# Antibody substitutions at the acidic face of a bacterial LSM domain protein

A strand serine lies at the heart of this site on a bacterial LSM domain protein, offering both backbone and side chain for hydrogen bonds with an antibody Fv. Around it lie many acidic residues, a lysine and a small phenylalanine patch.

Target sequence: MKLNQSLEGKNVKITCIDGEVFTGIVSDYIFPDDNEPEGVAAIDIDNCPQKSGESVSFNENEIDDIKIIE

Starting Fv: VH: EVQLVESGGGLVQPGGSLRLSCAASGFSFSSYMMNWVRQAPGKGLEWVGEIGRKAKGGTTHYAESVKGRFTISRDDSKNSLYLQMNSLKTEDTAVYYCARQKYFYRPYGGLKARVNPWGQGTTVTVSS VL: DIVMTQTPLSLSVTPGQPASISCKSSQSLEVSFGRNFLNWVLQKPGQSPQRLIYEASIRSSGVPDRFSGSGSGTDFTLKISRVEAEDVGVYYCMQDLSPLTFGQGTKLEIK

All structures and binding outcomes here are computed, and none has been tested by experiment. Numbering is sequential along each chain. Antibody residues are marked heavy or light, and unmarked residues belong to the target.

Initially, CDR-H3 pairs with the target backbone at S55 and the central serine, S57, while basic antibody residues meet D34, E36, D44, D46, E54 and E62. Each trial modifies the reference, the best design so far, and is compared with it.

## Trial 1: heavy S28H and Y105H

Heavy S28H with heavy Y105H is predicted to weaken binding greatly. In the reference, the CDR-H1 serine hydrogen-bonds to the S27 backbone, and the CDR-H3 tyrosine rests against E54 while its backbone pairs with S55 and S57. The variant cannot be placed reliably, so the histidines' contacts and separate effects are unknown.

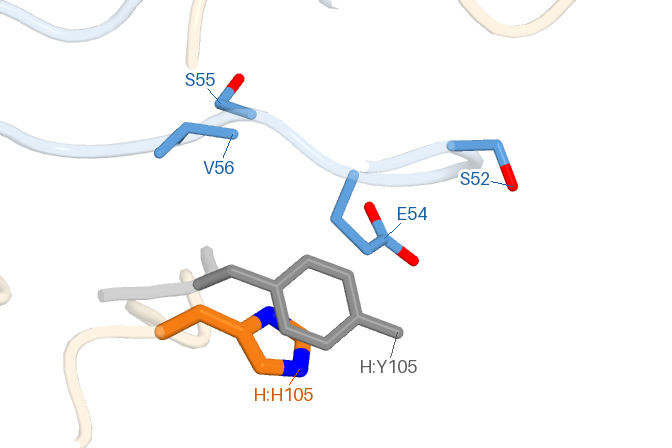
Heavy Y105H, overlaid on the reference pose near S52, E54, S55 and V56, with the old side chain gray, the new one orange and target residues blue. Each close-up shows one of several predicted models, with close polar atoms joined by dashes; the discussion ignores those that don't recur across predictions.

## Trial 2: heavy Y32V and F104H

Predicted affinity decreases sharply with heavy Y32V and heavy F104H. The CDR-H1 tyrosine only grazes D28 and I30, and valine makes no lasting contact. In CDR-H3, histidine keeps the phenylalanine's contact with S57 but loses S55. The salt bridge from heavy K56 to E54 also disappears, suggesting a disturbance beyond the substituted positions.

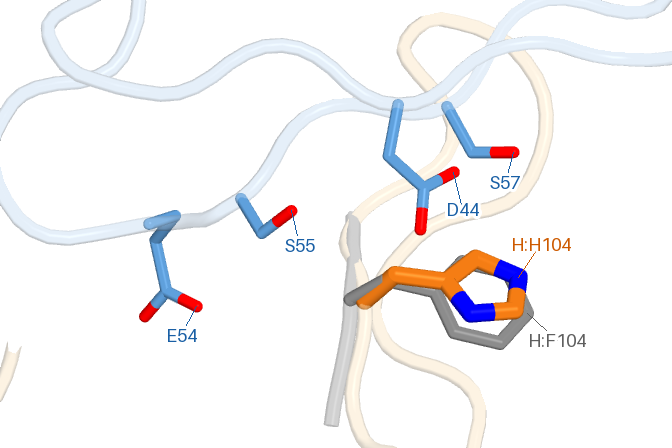
Heavy F104H beside D44, E54, S55 and S57.

## Trial 3: heavy K56H and F104K

Combining heavy K56H and heavy F104K is predicted to be deleterious. Histidine in CDR-H2 gives up a salt bridge to E54 and a hydrogen bond to the G53 backbone. The new lysine reaches D44 and stays against S57, but leaves S55. Its salt bridge apparently cannot offset the losses, which include other packing around E54.

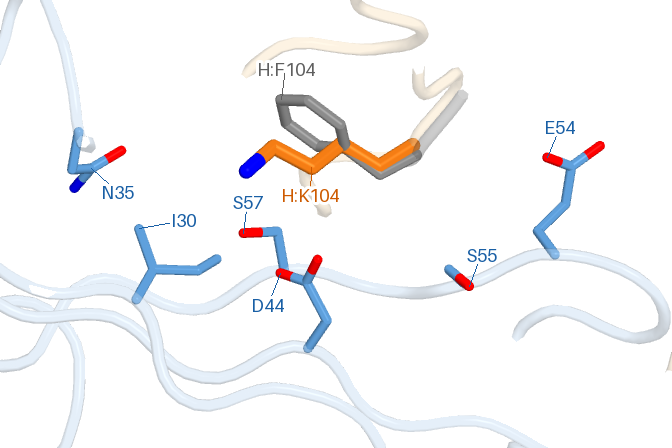
Heavy F104K among I30, D44, S55 and S57.

## Trial 4: heavy Y105F and light R35I

Heavy Y105F with light R35I is predicted to strengthen binding, and both enter the reference. Phenylalanine preserves the backbone pairing and E54 contact while adding K51 and V56. Without its hydroxyl, the ring may settle better against valine and the lysine's hydrocarbon stem. Light position 35, in CDR-L1, has no stable target contact before or after, though an indirect contribution cannot be excluded.

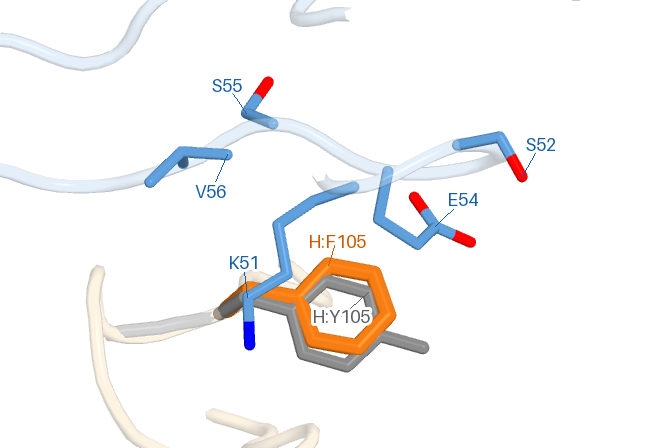
Heavy Y105F beside K51, E54, S55 and V56.

## Trial 5: heavy S31E and R100H

With heavy S31E and heavy R100H, computed binding goes down steeply. Glutamate loses the serine's hydrogen bond to the S27 backbone and brings negative charge near D46. At the base of CDR-H3, histidine loses the arginine's salt bridge to D34. Both changes plausibly worsen the charge match with this acidic surface.

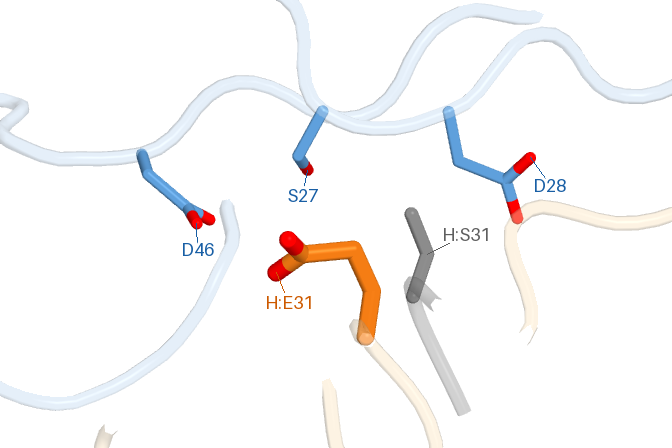
Heavy S31E near S27, D28 and D46.

## Trial 6: heavy R53H and F105E

Heavy R53H with heavy F105E is predicted to be roughly neutral, and the reference stands. Histidine drops the CDR-H2 salt bridge to D46. Glutamate gives up packing against E54 and V56, but retains the backbone pairing and forms a salt bridge with K51. Gains and losses may cancel, with the target lysine making an acid tolerable here.

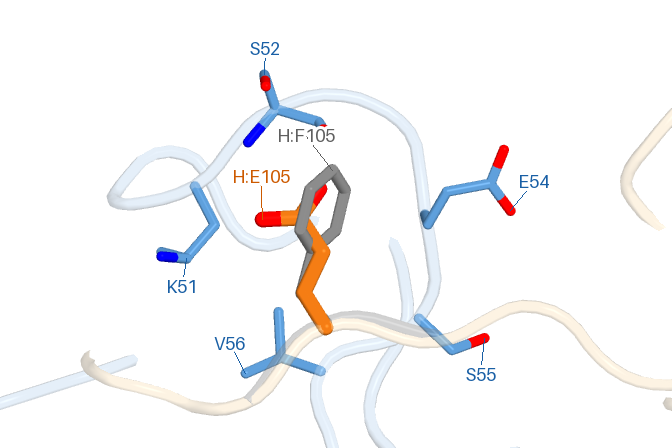
Heavy F105E beside K51, E54, S55 and V56.

## Trial 7: heavy G26L and R100T

The variant carrying heavy G26L and heavy R100T is much less likely to bind, by the model. Leucine loses the CDR-H1 glycine's faint contact with F31, and the short, neutral threonine cannot replace the salt bridge to D34. Heavy V2 also leaves D34. As in trial 5, releasing this aspartate is a plausible cost, although neither trial isolates it.

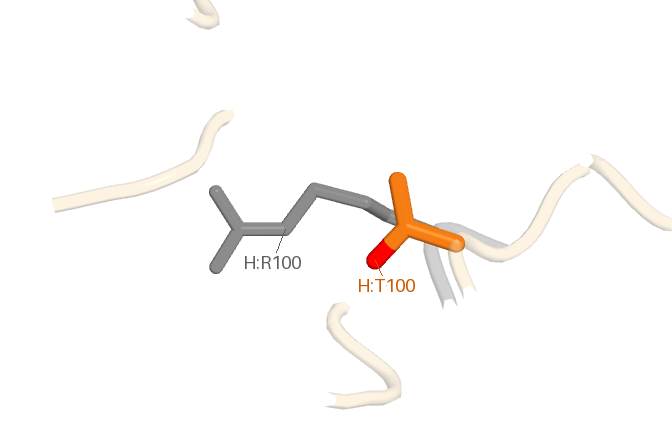
Heavy R100T, with the reference antibody overlaid on the new pose and no target residue near enough to draw.

## Trial 8: heavy S31N and Y103E

Heavy S31N and heavy Y103E together are predicted to weaken binding. Asparagine preserves the serine's contacts with S27 and D28. Glutamate abandons the tyrosine's contact with E54 and only brushes S55, while heavy G109 loses its hydrogen bond to K51. Repulsion from E54 may be unsettling CDR-H3.

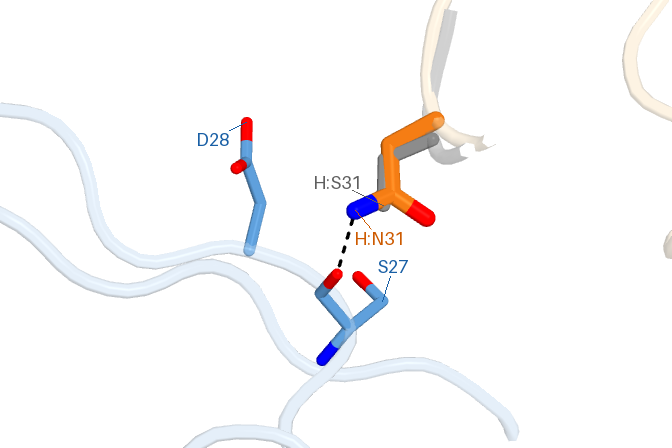
Heavy S31N next to S27 and D28.

## Trial 9: heavy S28T and S31A

Predicted affinity increases with heavy S28T and heavy S31A, and both are carried forward. Heavy S28 makes only glancing contacts in the reference, whereas threonine hydrogen-bonds to E8 and D28 and rests against E8. Its branched side chain may hold the hydroxyl in a useful orientation. Alanine stays against D28 but loses the bond to S27, which appears dispensable in this combination.

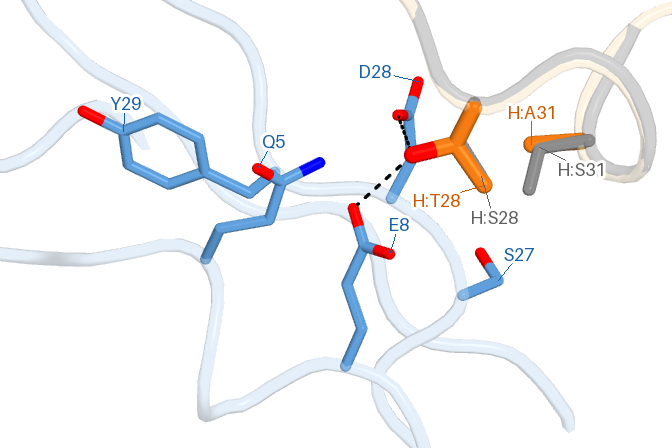
Heavy S28T and heavy S31A near E8, S27 and D28.

## Trial 10: heavy K56S and R100S

Heavy K56S with heavy R100S is predicted to be strongly deleterious. Neither serine holds a target contact, so the salt bridges to E54 and D34 vanish, along with the hydrogen bond to G53. A small polar group probably lacks the reach and charge that these positions use.

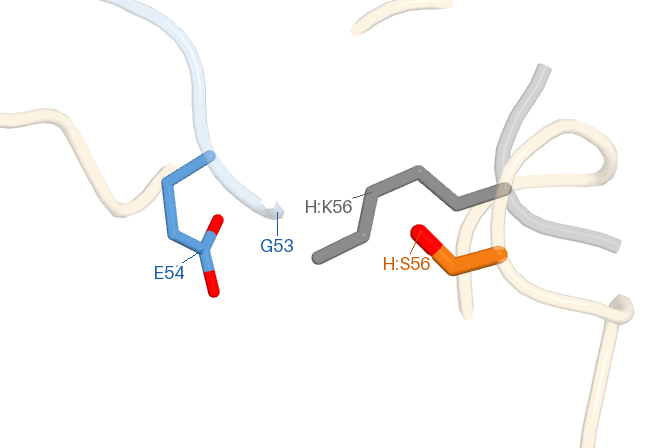
Heavy K56S near G53 and E54.

## Trial 11: heavy Y32P and P107A

Computed binding goes down markedly with heavy Y32P and heavy P107A. In the current reference, the tyrosine lies against D28 and hydrogen-bonds to it, and proline does neither. In CDR-H3, heavy P107 covers F22, V56 and F58, of which alanine retains only F58. A new backbone hydrogen bond to S57 seems insufficient compensation, and either substitution could also alter loop shape.

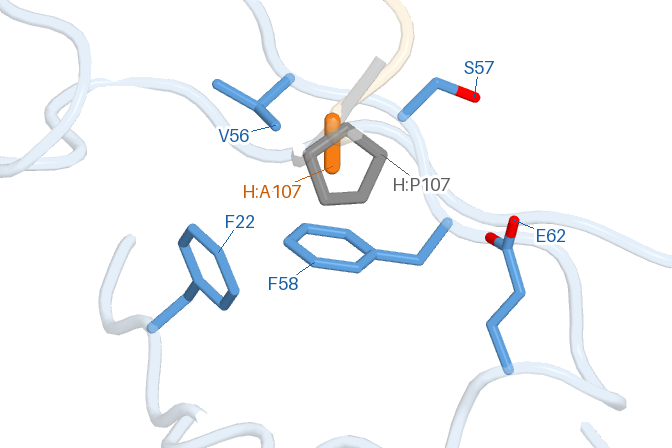
Heavy P107A beside F22, V56, S57 and F58.

## Trial 12: heavy R106Y and light I58V

Heavy R106Y and light I58V make the antibody less likely to bind, by the model. Tyrosine lies against S57 but loses the arginine's hydrogen bond to that backbone and its salt bridge to E62. Light position 58, in CDR-L2, only skims P37 in either form, so the lost polar contacts are the likelier explanation.

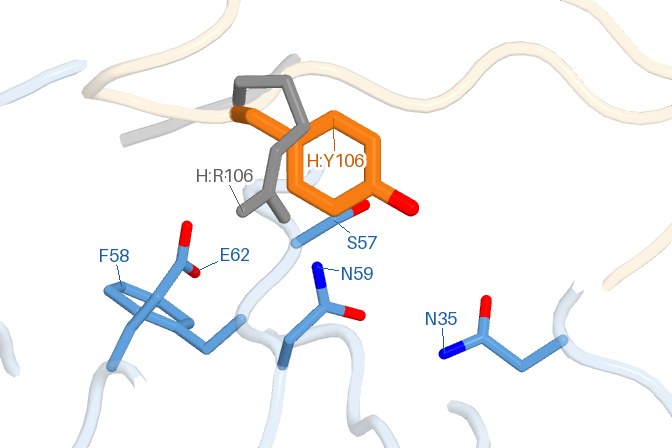
Heavy R106Y near S57, F58, N59 and E62.

## Trial 13: heavy K102R and P107Q

Heavy K102R with heavy P107Q is predicted to weaken binding substantially. The lysine bridges both D28 and D44, whereas arginine keeps D44 and exchanges D28 for contacts with I30 and S57. Glutamine retains only F22 from the proline's hydrophobic patch. Poorer nonpolar packing and altered charge placement may both contribute.

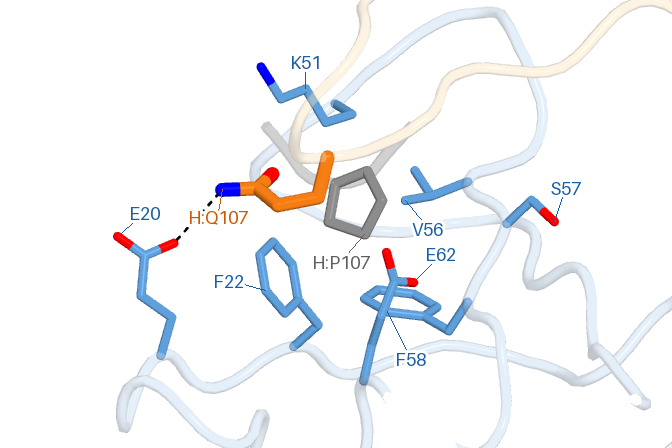
Heavy P107Q among F22, K51, V56 and F58.

## Trial 14: heavy R106T and light Y54K

Predicted affinity decreases greatly with heavy R106T and light Y54K. Threonine loses the arginine's bonds to E62 and the S57 backbone, and neighbouring CDR-H3 residues lose contact with V56 and F22. The new framework lysine meets E36 and hydrogen-bonds to its backbone, where tyrosine made only slight contact. That gain apparently does not repay the losses in CDR-H3.

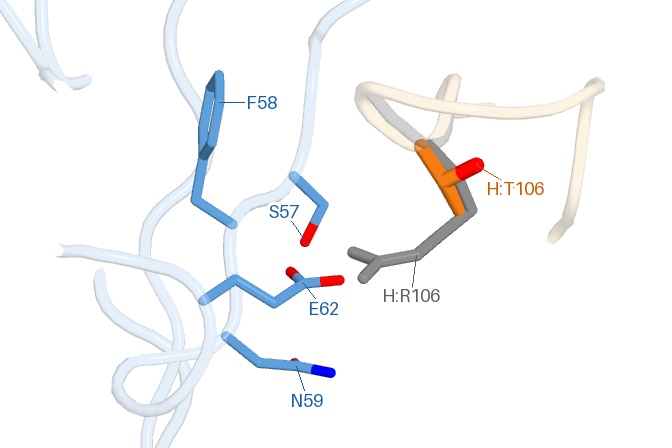
Heavy R106T near S57, F58, N59 and E62.

## Trial 15: heavy T28F and R106L

The pairing of heavy T28F and heavy R106L is predicted to be deleterious. Phenylalanine lies against E8 and D28 but cannot reproduce the threonine's hydrogen bonds. Leucine makes only marginal contacts in place of the arginine's bonds to S57 and E62. Nonpolar side chains seem a poor exchange for donors facing these acids.

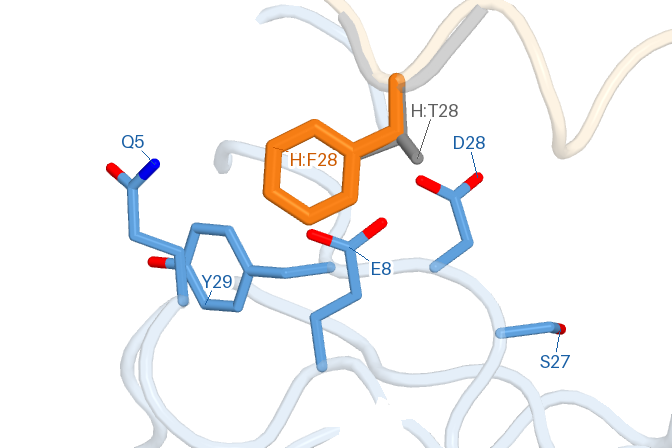
Heavy T28F near Q5, E8, S27 and D28.

## Trial 16: heavy K102N and G109W

With heavy K102N and heavy G109W, the antibody is far less likely to bind, by the model. The shorter, uncharged asparagine forfeits the salt bridges to D28 and D44. Tryptophan loses the glycine's backbone hydrogen bond to K51 and finds no stable contact, perhaps because the loop cannot accommodate its bulk in the same conformation.

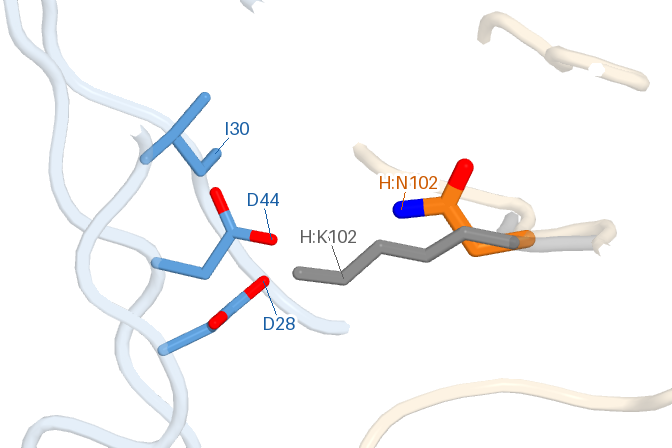
Heavy K102N near D28, I30 and D44.

## Trial 17: heavy P107Y and light S60R

Heavy P107Y with light S60R is predicted to weaken binding severely. Tyrosine keeps F22 and F58, adds C16 and E62, and leaves V56, while heavy R106 loses its bond to the S57 backbone. The new CDR-L2 arginine forms a salt bridge with E36 as light R51 loses its own. These exchanges do not readily explain so large a drop, though proline's restraint on the loop may matter.

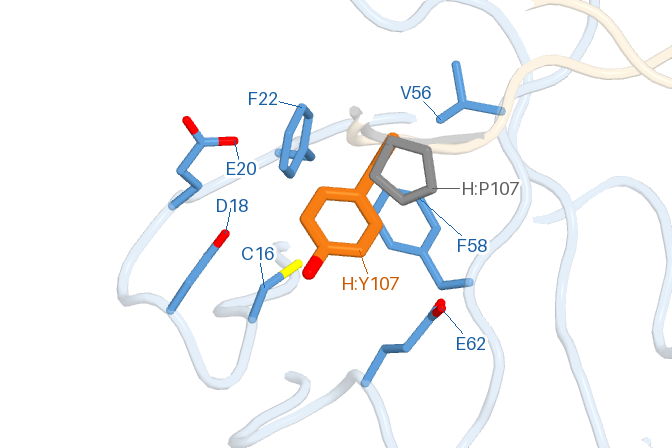
Heavy P107Y among C16, F22, V56, F58 and E62.

## The design with heavy S28T, S31A and Y105F and light R35I

The best design overall is the reference established in trial 9, and its predicted binding is much stronger than that of the starting Fv. Its interface is modelled with confidence.

Final Fv: VH: EVQLVESGGGLVQPGGSLRLSCAASGFTFSAYMMNWVRQAPGKGLEWVGEIGRKAKGGTTHYAESVKGRFTISRDDSKNSLYLQMNSLKTEDTAVYYCARQKYFFRPYGGLKARVNPWGQGTTVTVSS VL: DIVMTQTPLSLSVTPGQPASISCKSSQSLEVSFGINFLNWVLQKPGQSPQRLIYEASIRSSGVPDRFSGSGSGTDFTLKISRVEAEDVGVYYCMQDLSPLTFGQGTKLEIK

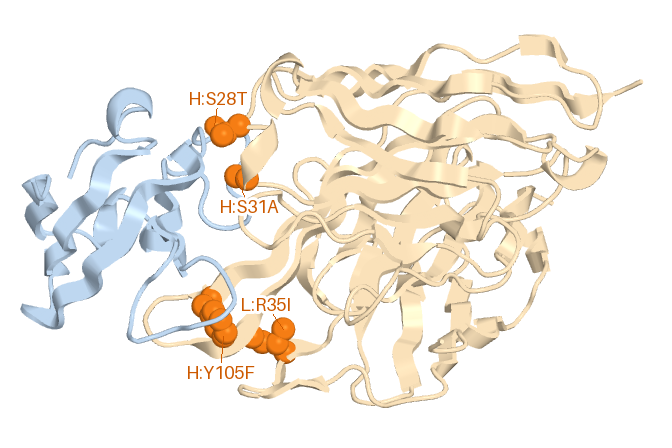
The whole final complex, with the target pale blue, the antibody pale orange and side chains that differ from the start as orange spheres.

## What the target wants from a binder

Because every trial changes a pair of residues, preferences at single positions remain inferences. The predictions favor a CDR-H3 that pairs its backbone with S55 and S57 and covers F22, V56 and F58 with proline at heavy 107. Phenylalanine suits heavy 105, although glutamate appears tolerable there beside K51. Aromatic residues at heavy 103 and 104 and glycine at heavy 109 are best retained.

Around that core, the predictions favor long basic side chains: heavy R100 for D34, heavy K102 for D28 and D44, heavy R106 for E62, and heavy K56 for E54. In CDR-H1, they favor threonine at heavy 28 together with alanine at heavy 31, plus tyrosine at heavy 32, all gathered around D28.

They disfavor removing those positive charges, placing acids near D46 or E54 through heavy 31 or 103, and replacing the CDR-H3 proline. New light-chain contacts with E36 do not rescue predicted binding when the CDR-H3 core is disrupted.